The target is a DUF2807 domain-containing protein from Ralstonia.

Target sequence: MNSSKTLVQNNQRIVIESPGGMGIVGNGRSATAVRVIEGTFRSLVIEGAFDVCVVPGGPAETVISGDENLLQLMVLRVADGVLTVALEQNVAYSNANLLQLQLRAPEIVSVRLGGRGSVTLRDVLQDGIAIEISGSGSVTAAGQVSAALLRLTGVGRIDTSALQAEYVAIAVNGEGDVEAFASERAVVHVTGAGHVRLLGEPADRDVRCGPAGTVTLVAR

Starting nanobody, numbered sequentially along its chain: EVQLVESGGGLVQPGGSLRLSCAASGFTFIVSRMSWVRQAPGKGLEWIGRIGVRGSTNYNPSLKSLVTISRDNSKNTLYLQMNSLRAEDTATYYCAREFRRFLDDGSEWYYTPDYWGQGTTVTVSS

Backbone model:
Amino acid sequence: MNSSKTLVQNNQRIVIESPGGMGIVGNGRSATAVRVIEGTFRSLVIEGAFDVCVVPGGPAETVISGDENLLQLMVLRVADGVLTVALEQNVAYSNANLLQLQLRAPEIVSVRLGGRGSVTLRDVLQDGIAIEISGSGSVTAAGQVSAALLRLTGVGRIDTSALQAEYVAIAVNGEGDVEAFASERAVVHVTGAGHVRLLGEPADRDVRCGPAGTVTLVAR
Amino acid sequence: EVQLVESGGGLVQPGGSLRLSCAASGFTFIVSRMSWVRQAPGKGLEWIGRIGVRGSTNYNPSLKSLVTISRDNSKNTLYLQMNSLRAEDTATYYCAREFRRFLDDGSEWYYTPDYWGQGTTVTVSS
């Protein structure tokens, strides 16, 4: 219902007292900005509560959206081949509009979600990918790879059921759910309280699951 | 089962050009990183170059000006174009598939060739 708003106001920062000290209140003005990413990277680290969508393509750039005054606090930094997406440290905030990022990049081979948000990777076509959740939230990927490595050390959900992979390695040391597809080979180790659903009926399987977890081999 | 079949070798005069092909089957070629290597008589293996899934290439610096690697994903075929051939380029040429492997703890992987073709022989002679 409520699809339109947008009223541009001066860059206004309103400070209200919040837990953890001085806070910044999103100004409620929805804005969109394009940021060209300088530097070469193939790894993505998300630290914060962002809704991230990754599509293949180049040159690398991102479209960010959310409360206008909060977009100025977003940090997109490349170091050592890693793009880190975060908000400035030591700043508490509240927002009226979801912080969203659409990233176009030639190839992202590694994603680590250390915050509470989500990452969706679309149209993946590459030899391999590594996905880790060390914070909370979800990562979803779709497309085709030869190998995928999936690690859940925090709490959340990894869904690569639409990622056609020949080989999958899954490690669940934290909690939550992993759903993945493998056509040829899978290694699944669950030491935490996780639930793994493995699709594709790979003939070469090595499944080890502790007492607090479950692994379901989905027939097809 | 994985099969890599090289072709296009033969006798060529110095200064000539040759295009080698590698037909791939038994695996998903379009998501595989591929490479060319060669072995001259009595010598060890020499890496020529690599091509990634999206066509990016990386070459042996000593051969960079002489070779071009390409792929046709619709035909599952890898190519090696060689120009300005010299007698020292006489060798058996192999294509290889590179595969990611995980370390023992399952936390990292690295590339290693896991399948090789039978090779095609190129002789550069007057």

Every structure and binding effect here is a prediction model's presumably sensible guess, and none has been measured.

The first trial is p.Arg54Trp, in the binder's CDR2 loop. The starting design has no reliable placement on the target, so Arg54 has no known partners. Computed binding goes down and the mutation is dropped. The variant cannot be placed reliably either, leaving no contacts to explain the result.

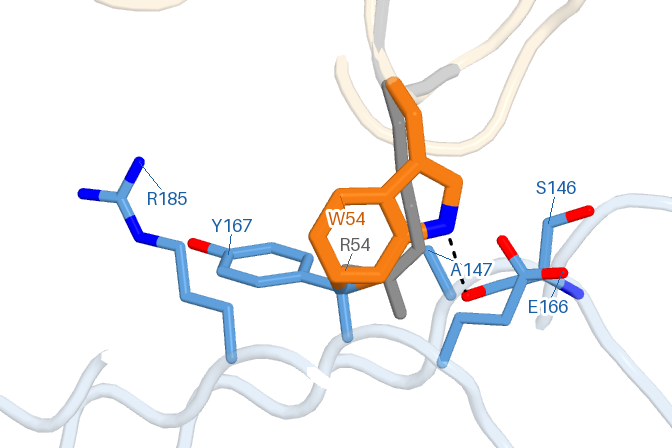
The p.Arg54Trp site, with the old side chain overlaid in gray, the new one in orange, and target Ser146, Ala147, Glu166, Tyr167 and Arg185 in blue. The close-ups each come from a single predicted structure, whose polar contacts are dashed; the discussion ignores those that don't recur across predictions.

Next, p.Phe99Glu replaces an aromatic CDR3 residue, also without assignable contacts, with an acid. This is predicted to be harmful, so Phe99 stays. The pose remains too uncertain to say why.

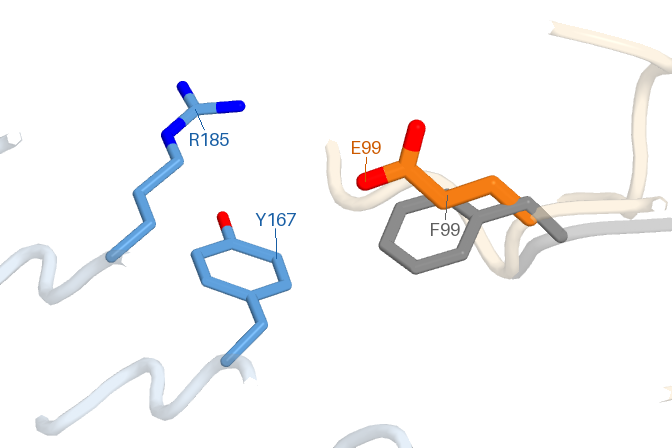
Binder p.Phe99Glu with target Tyr167 and Arg185.

One position along, p.Arg100Pro replaces a flexible, charged residue whose partners are likewise unknown. Predicted affinity is higher, making this the best design so far. The binder now has a defined pose, yet Pro100 only grazes target Asp127 and Ala147. Proline restricts the backbone, so it may help by shaping CDR3.

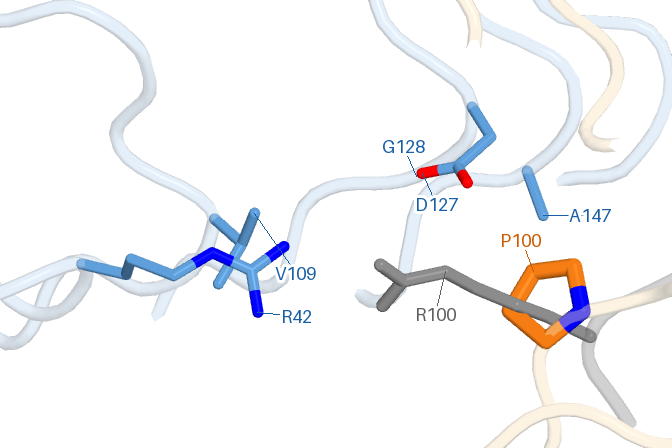
Binder p.Arg100Pro with target Arg42, Val109, Asp127, Gly128 and Ala147.

With Pro100 carried forward, p.Trp109Met changes a CDR3 residue that rests against target Gly128 and Ile129. Computed binding is about the same, and the mutation is not adopted. Methionine still meets Gly128, suggesting that the large ring is dispensable here.

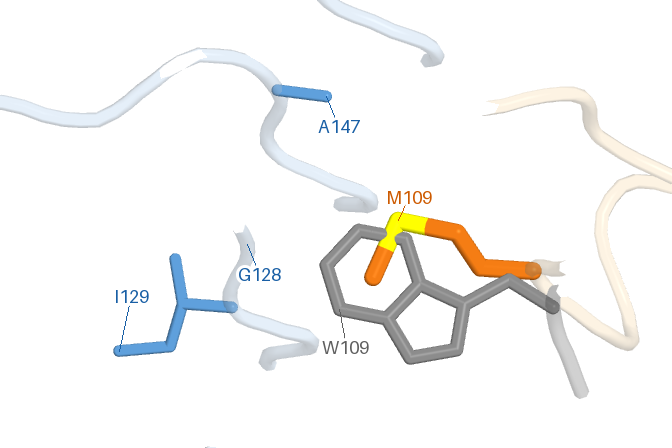
Overlay of binder p.Trp109Met with target Gly128, Ile129 and Ala147.

In CDR1, p.Val31Phe enlarges a valine that nestles among target Leu125, Gln126, Gln144, Val145 and Ser146, with a backbone hydrogen bond to Ser146. The variant is expected to be a much weaker binder and is discarded. It has no dependable pose, perhaps because a phenyl ring cannot fit where valine does.

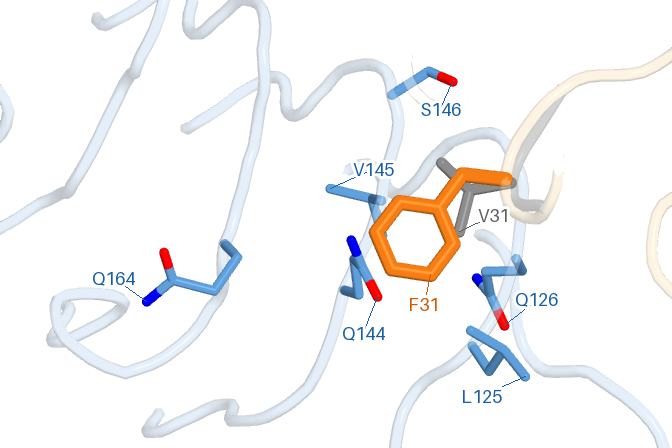
Binder p.Val31Phe overlaid on the earlier pose, with target Leu125, Gln126, Gln144, Val145 and Ser146.

The next trial is p.Arg54Tyr + p.Phe102Val. In the best design so far, Arg54 hydrogen bonds to the backbone of target Leu125, while Phe102 in CDR3 lies against target Leu149. Predicted affinity is far lower, and neither mutation is kept. The binder's placement becomes uncertain. Shrinking Phe102 could cost hydrophobic contact, but this trial cannot separate the two changes.

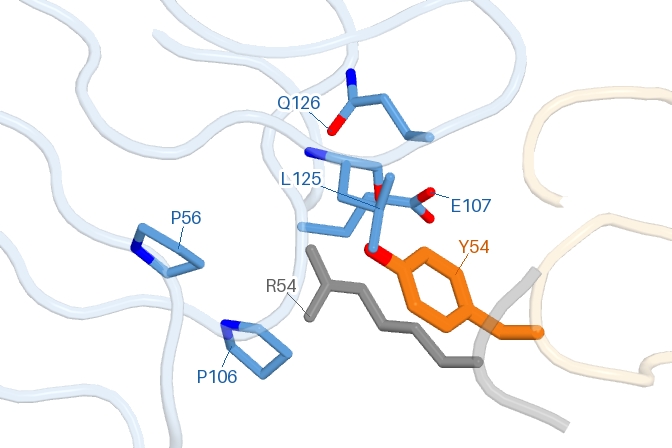
Binder p.Arg54Tyr with target Pro56, Pro106, Glu107, Leu125 and Gln126.

Back in CDR1, p.Val31Ser puts a small polar residue in place of the valine lodged by target Leu125 and Val145. Computed binding goes down sharply, so Val31 stays. No trustworthy pose emerges. Together with the phenylalanine result, this suggests that the site needs a side chain that is both nonpolar and compact.

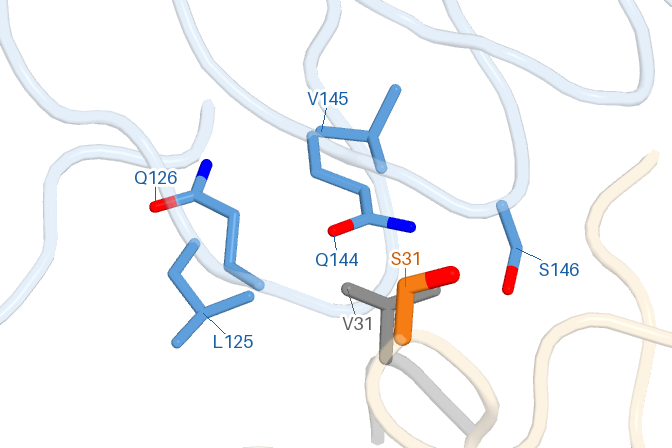
Binder p.Val31Ser with target Leu125, Gln126, Gln144, Val145 and Ser146.

The pair p.Phe99Tyr + p.Pro100Lys alters neighbors in CDR3. Phe99 leans on target Ala147 and Tyr167, and Pro100 brushes target Asp127 and Ala147. The combination is predicted to be very harmful and is set aside. Its contacts cannot be assigned. Losing proline's rigidity would fit the earlier result with Arg100, although the added hydroxyl at position 99 may also matter.

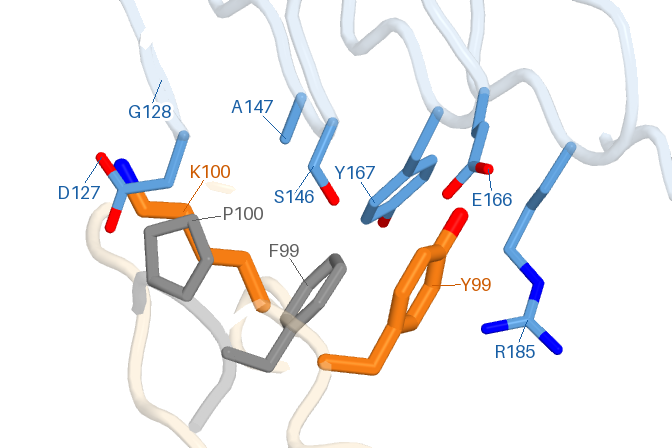
Binder p.Phe99Tyr + p.Pro100Lys with target Asp127, Ser146, Ala147, Glu166 and Tyr167.

With p.Arg54Ile, a branched hydrocarbon replaces the arginine that bonds to the backbone of target Leu125. Predicted affinity is much lower, and Arg54 remains. The binder no longer settles into a credible position. Isoleucine's side chain cannot donate a hydrogen bond, which may account for the loss.

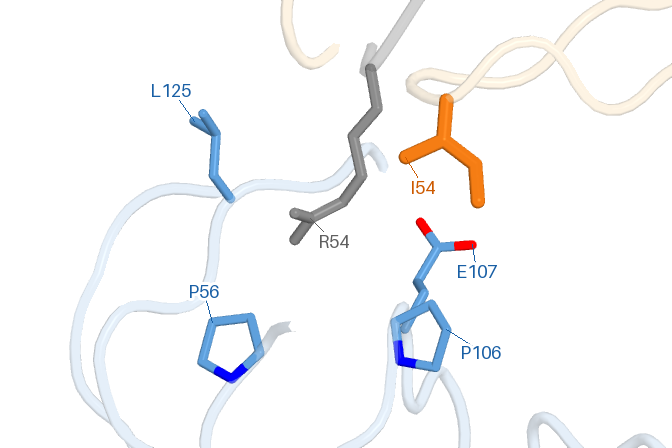
Binder p.Arg54Ile with target Pro56, Pro106, Glu107 and Leu125.

In CDR3, p.Gly106Leu + p.Trp109Pro changes a glycine that skims target Ala130 and Leu149, along with the tryptophan on target Gly128 and Ile129. Computed binding goes up substantially, and both mutations enter the best design so far.

Both positions have new partners: Leu106 sits against target Val45 and Arg112, and binder Pro109 against target Val109. Elsewhere, binder Arg54 gains a salt bridge to target Glu107, and binder Phe102 takes over the contact with Gly128 and Ile129. Added nonpolar surface and a stiffer loop are both plausible causes, which this trial alone cannot distinguish.

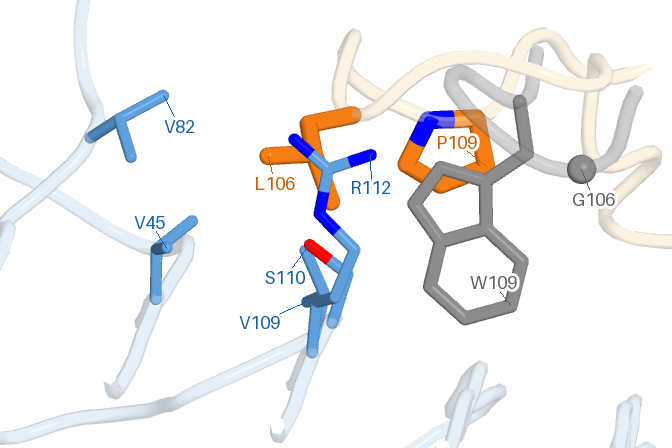
Overlay of binder p.Gly106Leu + p.Trp109Pro with target Val45, Val82, Val109, Ser110 and Arg112.

On that background, p.Asp104Glu lengthens a CDR3 acid that has no consistent target partner. The result is expected to be a weaker binder, so Asp104 is retained. Glu104 gains a backbone hydrogen bond to target Arg151, so the contacts do not explain the decline.

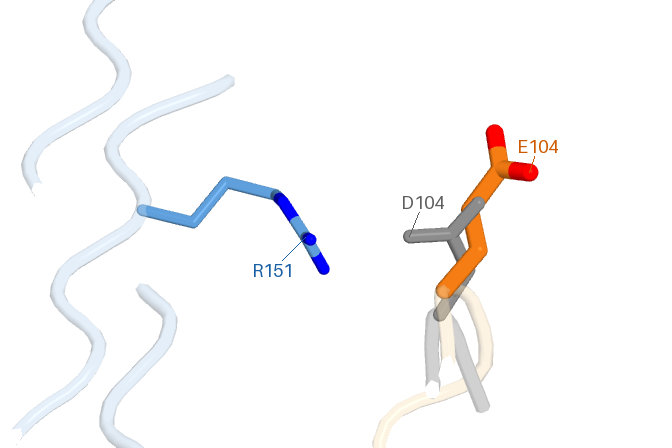
Binder p.Asp104Glu with target Arg151.

Then p.Pro109Met replaces the binder proline resting on target Val109. The mutation is predicted to be helpful and joins the best design so far. The pose shifts, and Met109 lies against target Gly128, Ile129 and Ala147, a nonpolar patch that its flexible side chain may fit well. Binder Phe99 gains contact with target Ser146 and Glu166, and binder Pro100 with Ala147. In exchange, binder Thr28 loses its hydrogen bonds to Glu166, and binder Arg54 its salt bridge.

This design differs from the earlier p.Trp109Met variant only by Leu106. Since that variant left computed binding unchanged, leucine earns credit for the large predicted gain between them.

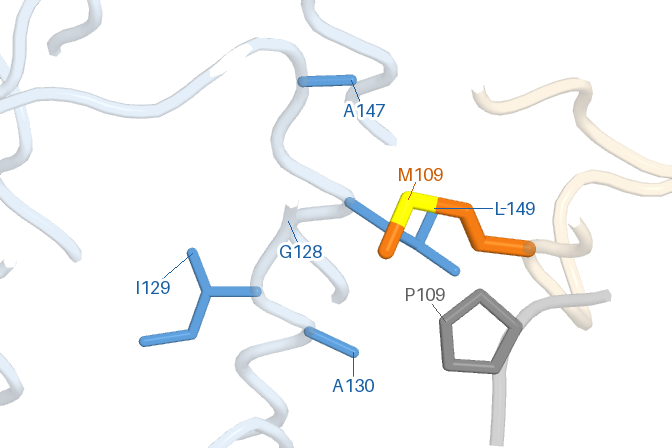
Overlay of binder p.Pro109Met with target Gly128, Ile129, Ala130, Ala147 and Leu149.

Nearby, p.Ser107Asn enlarges a CDR3 serine in glancing contact with target Leu149 and Arg151. Predicted affinity is lower, and Ser107 stays. Asparagine touches the same residues just as lightly, but binder Met109 loses contact with target Ala147, hinting that the loop is disturbed.

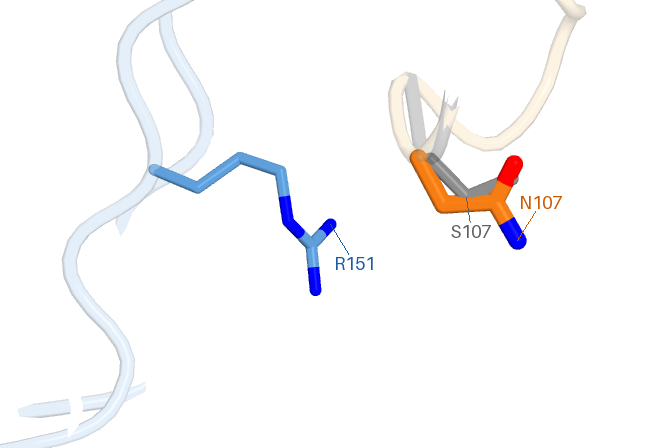
Binder p.Ser107Asn with target Arg151.

Tried alone, p.Arg54Tyr again replaces the arginine bonded to the backbone of target Leu125. It is predicted to be harmless but brings no clear gain, so Arg54 is kept. Tyrosine preserves the hydrogen bond and rests against target Glu107, suggesting that a well-placed donor matters more than charge. This casts suspicion on p.Phe102Val in the earlier pair, though the background has since changed.

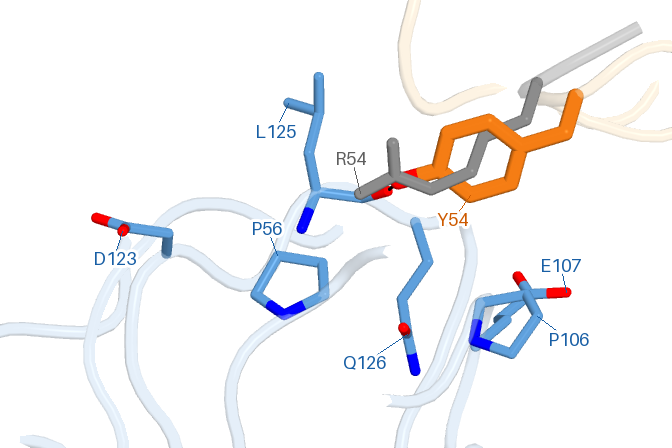
Binder p.Arg54Tyr with target Pro56, Pro106, Glu107, Asp123, Leu125 and Gln126.

The best design overall carries p.Arg100Pro + p.Gly106Leu + p.Trp109Met. It is expected to be a much stronger binder than the starting nanobody, and its interface is modelled with moderate confidence.

Final sequence: EVQLVESGGGLVQPGGSLRLSCAASGFTFIVSRMSWVRQAPGKGLEWIGRIGVRGSTNYNPSLKSLVTISRDNSKNTLYLQMNSLRAEDTATYYCAREFPRFLDDLSEMYYTPDYWGQGTTVTVSS

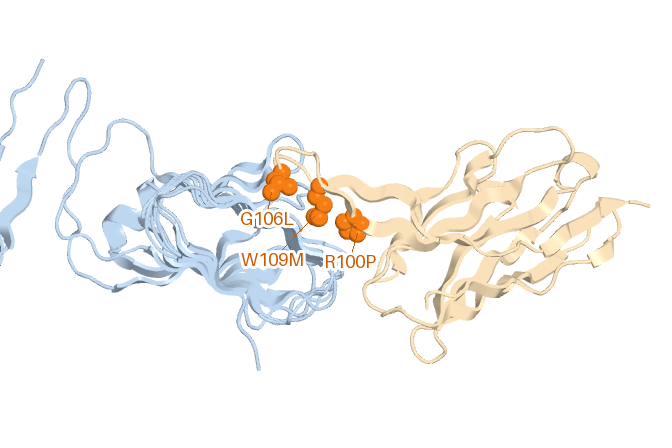
The final complex, with the target in pale blue, the binder in pale orange, and side chains that differ from the start as orange spheres.

For this target, the predictions favor a CDR3 that lays nonpolar side chains across the target's strands. Leucine at binder position 106 has the clearest support: in the final model it covers target Ala169, Ala171, Val187 and His189, with a backbone hydrogen bond to Arg151. Methionine suits position 109, by target Gly128 and Ile129, and proline suits position 100, probably by shaping the loop. Binder Phe99 and Phe102 both meet target Tyr167 and are worth preserving.

Outside CDR3, the predictions favor compact, nonpolar valine at binder position 31 and, at 54, a donor such as arginine or tyrosine that reaches the backbone of target Leu125. Salt bridges from binder Arg33 to target Asp127 and from binder Arg97 to target Glu166 also appear, though no trial tests them. In the binder backgrounds tried, the predictions argue against phenylalanine or serine at 31, isoleucine or tryptophan at 54, glutamate at 99 or 104, and asparagine at 107.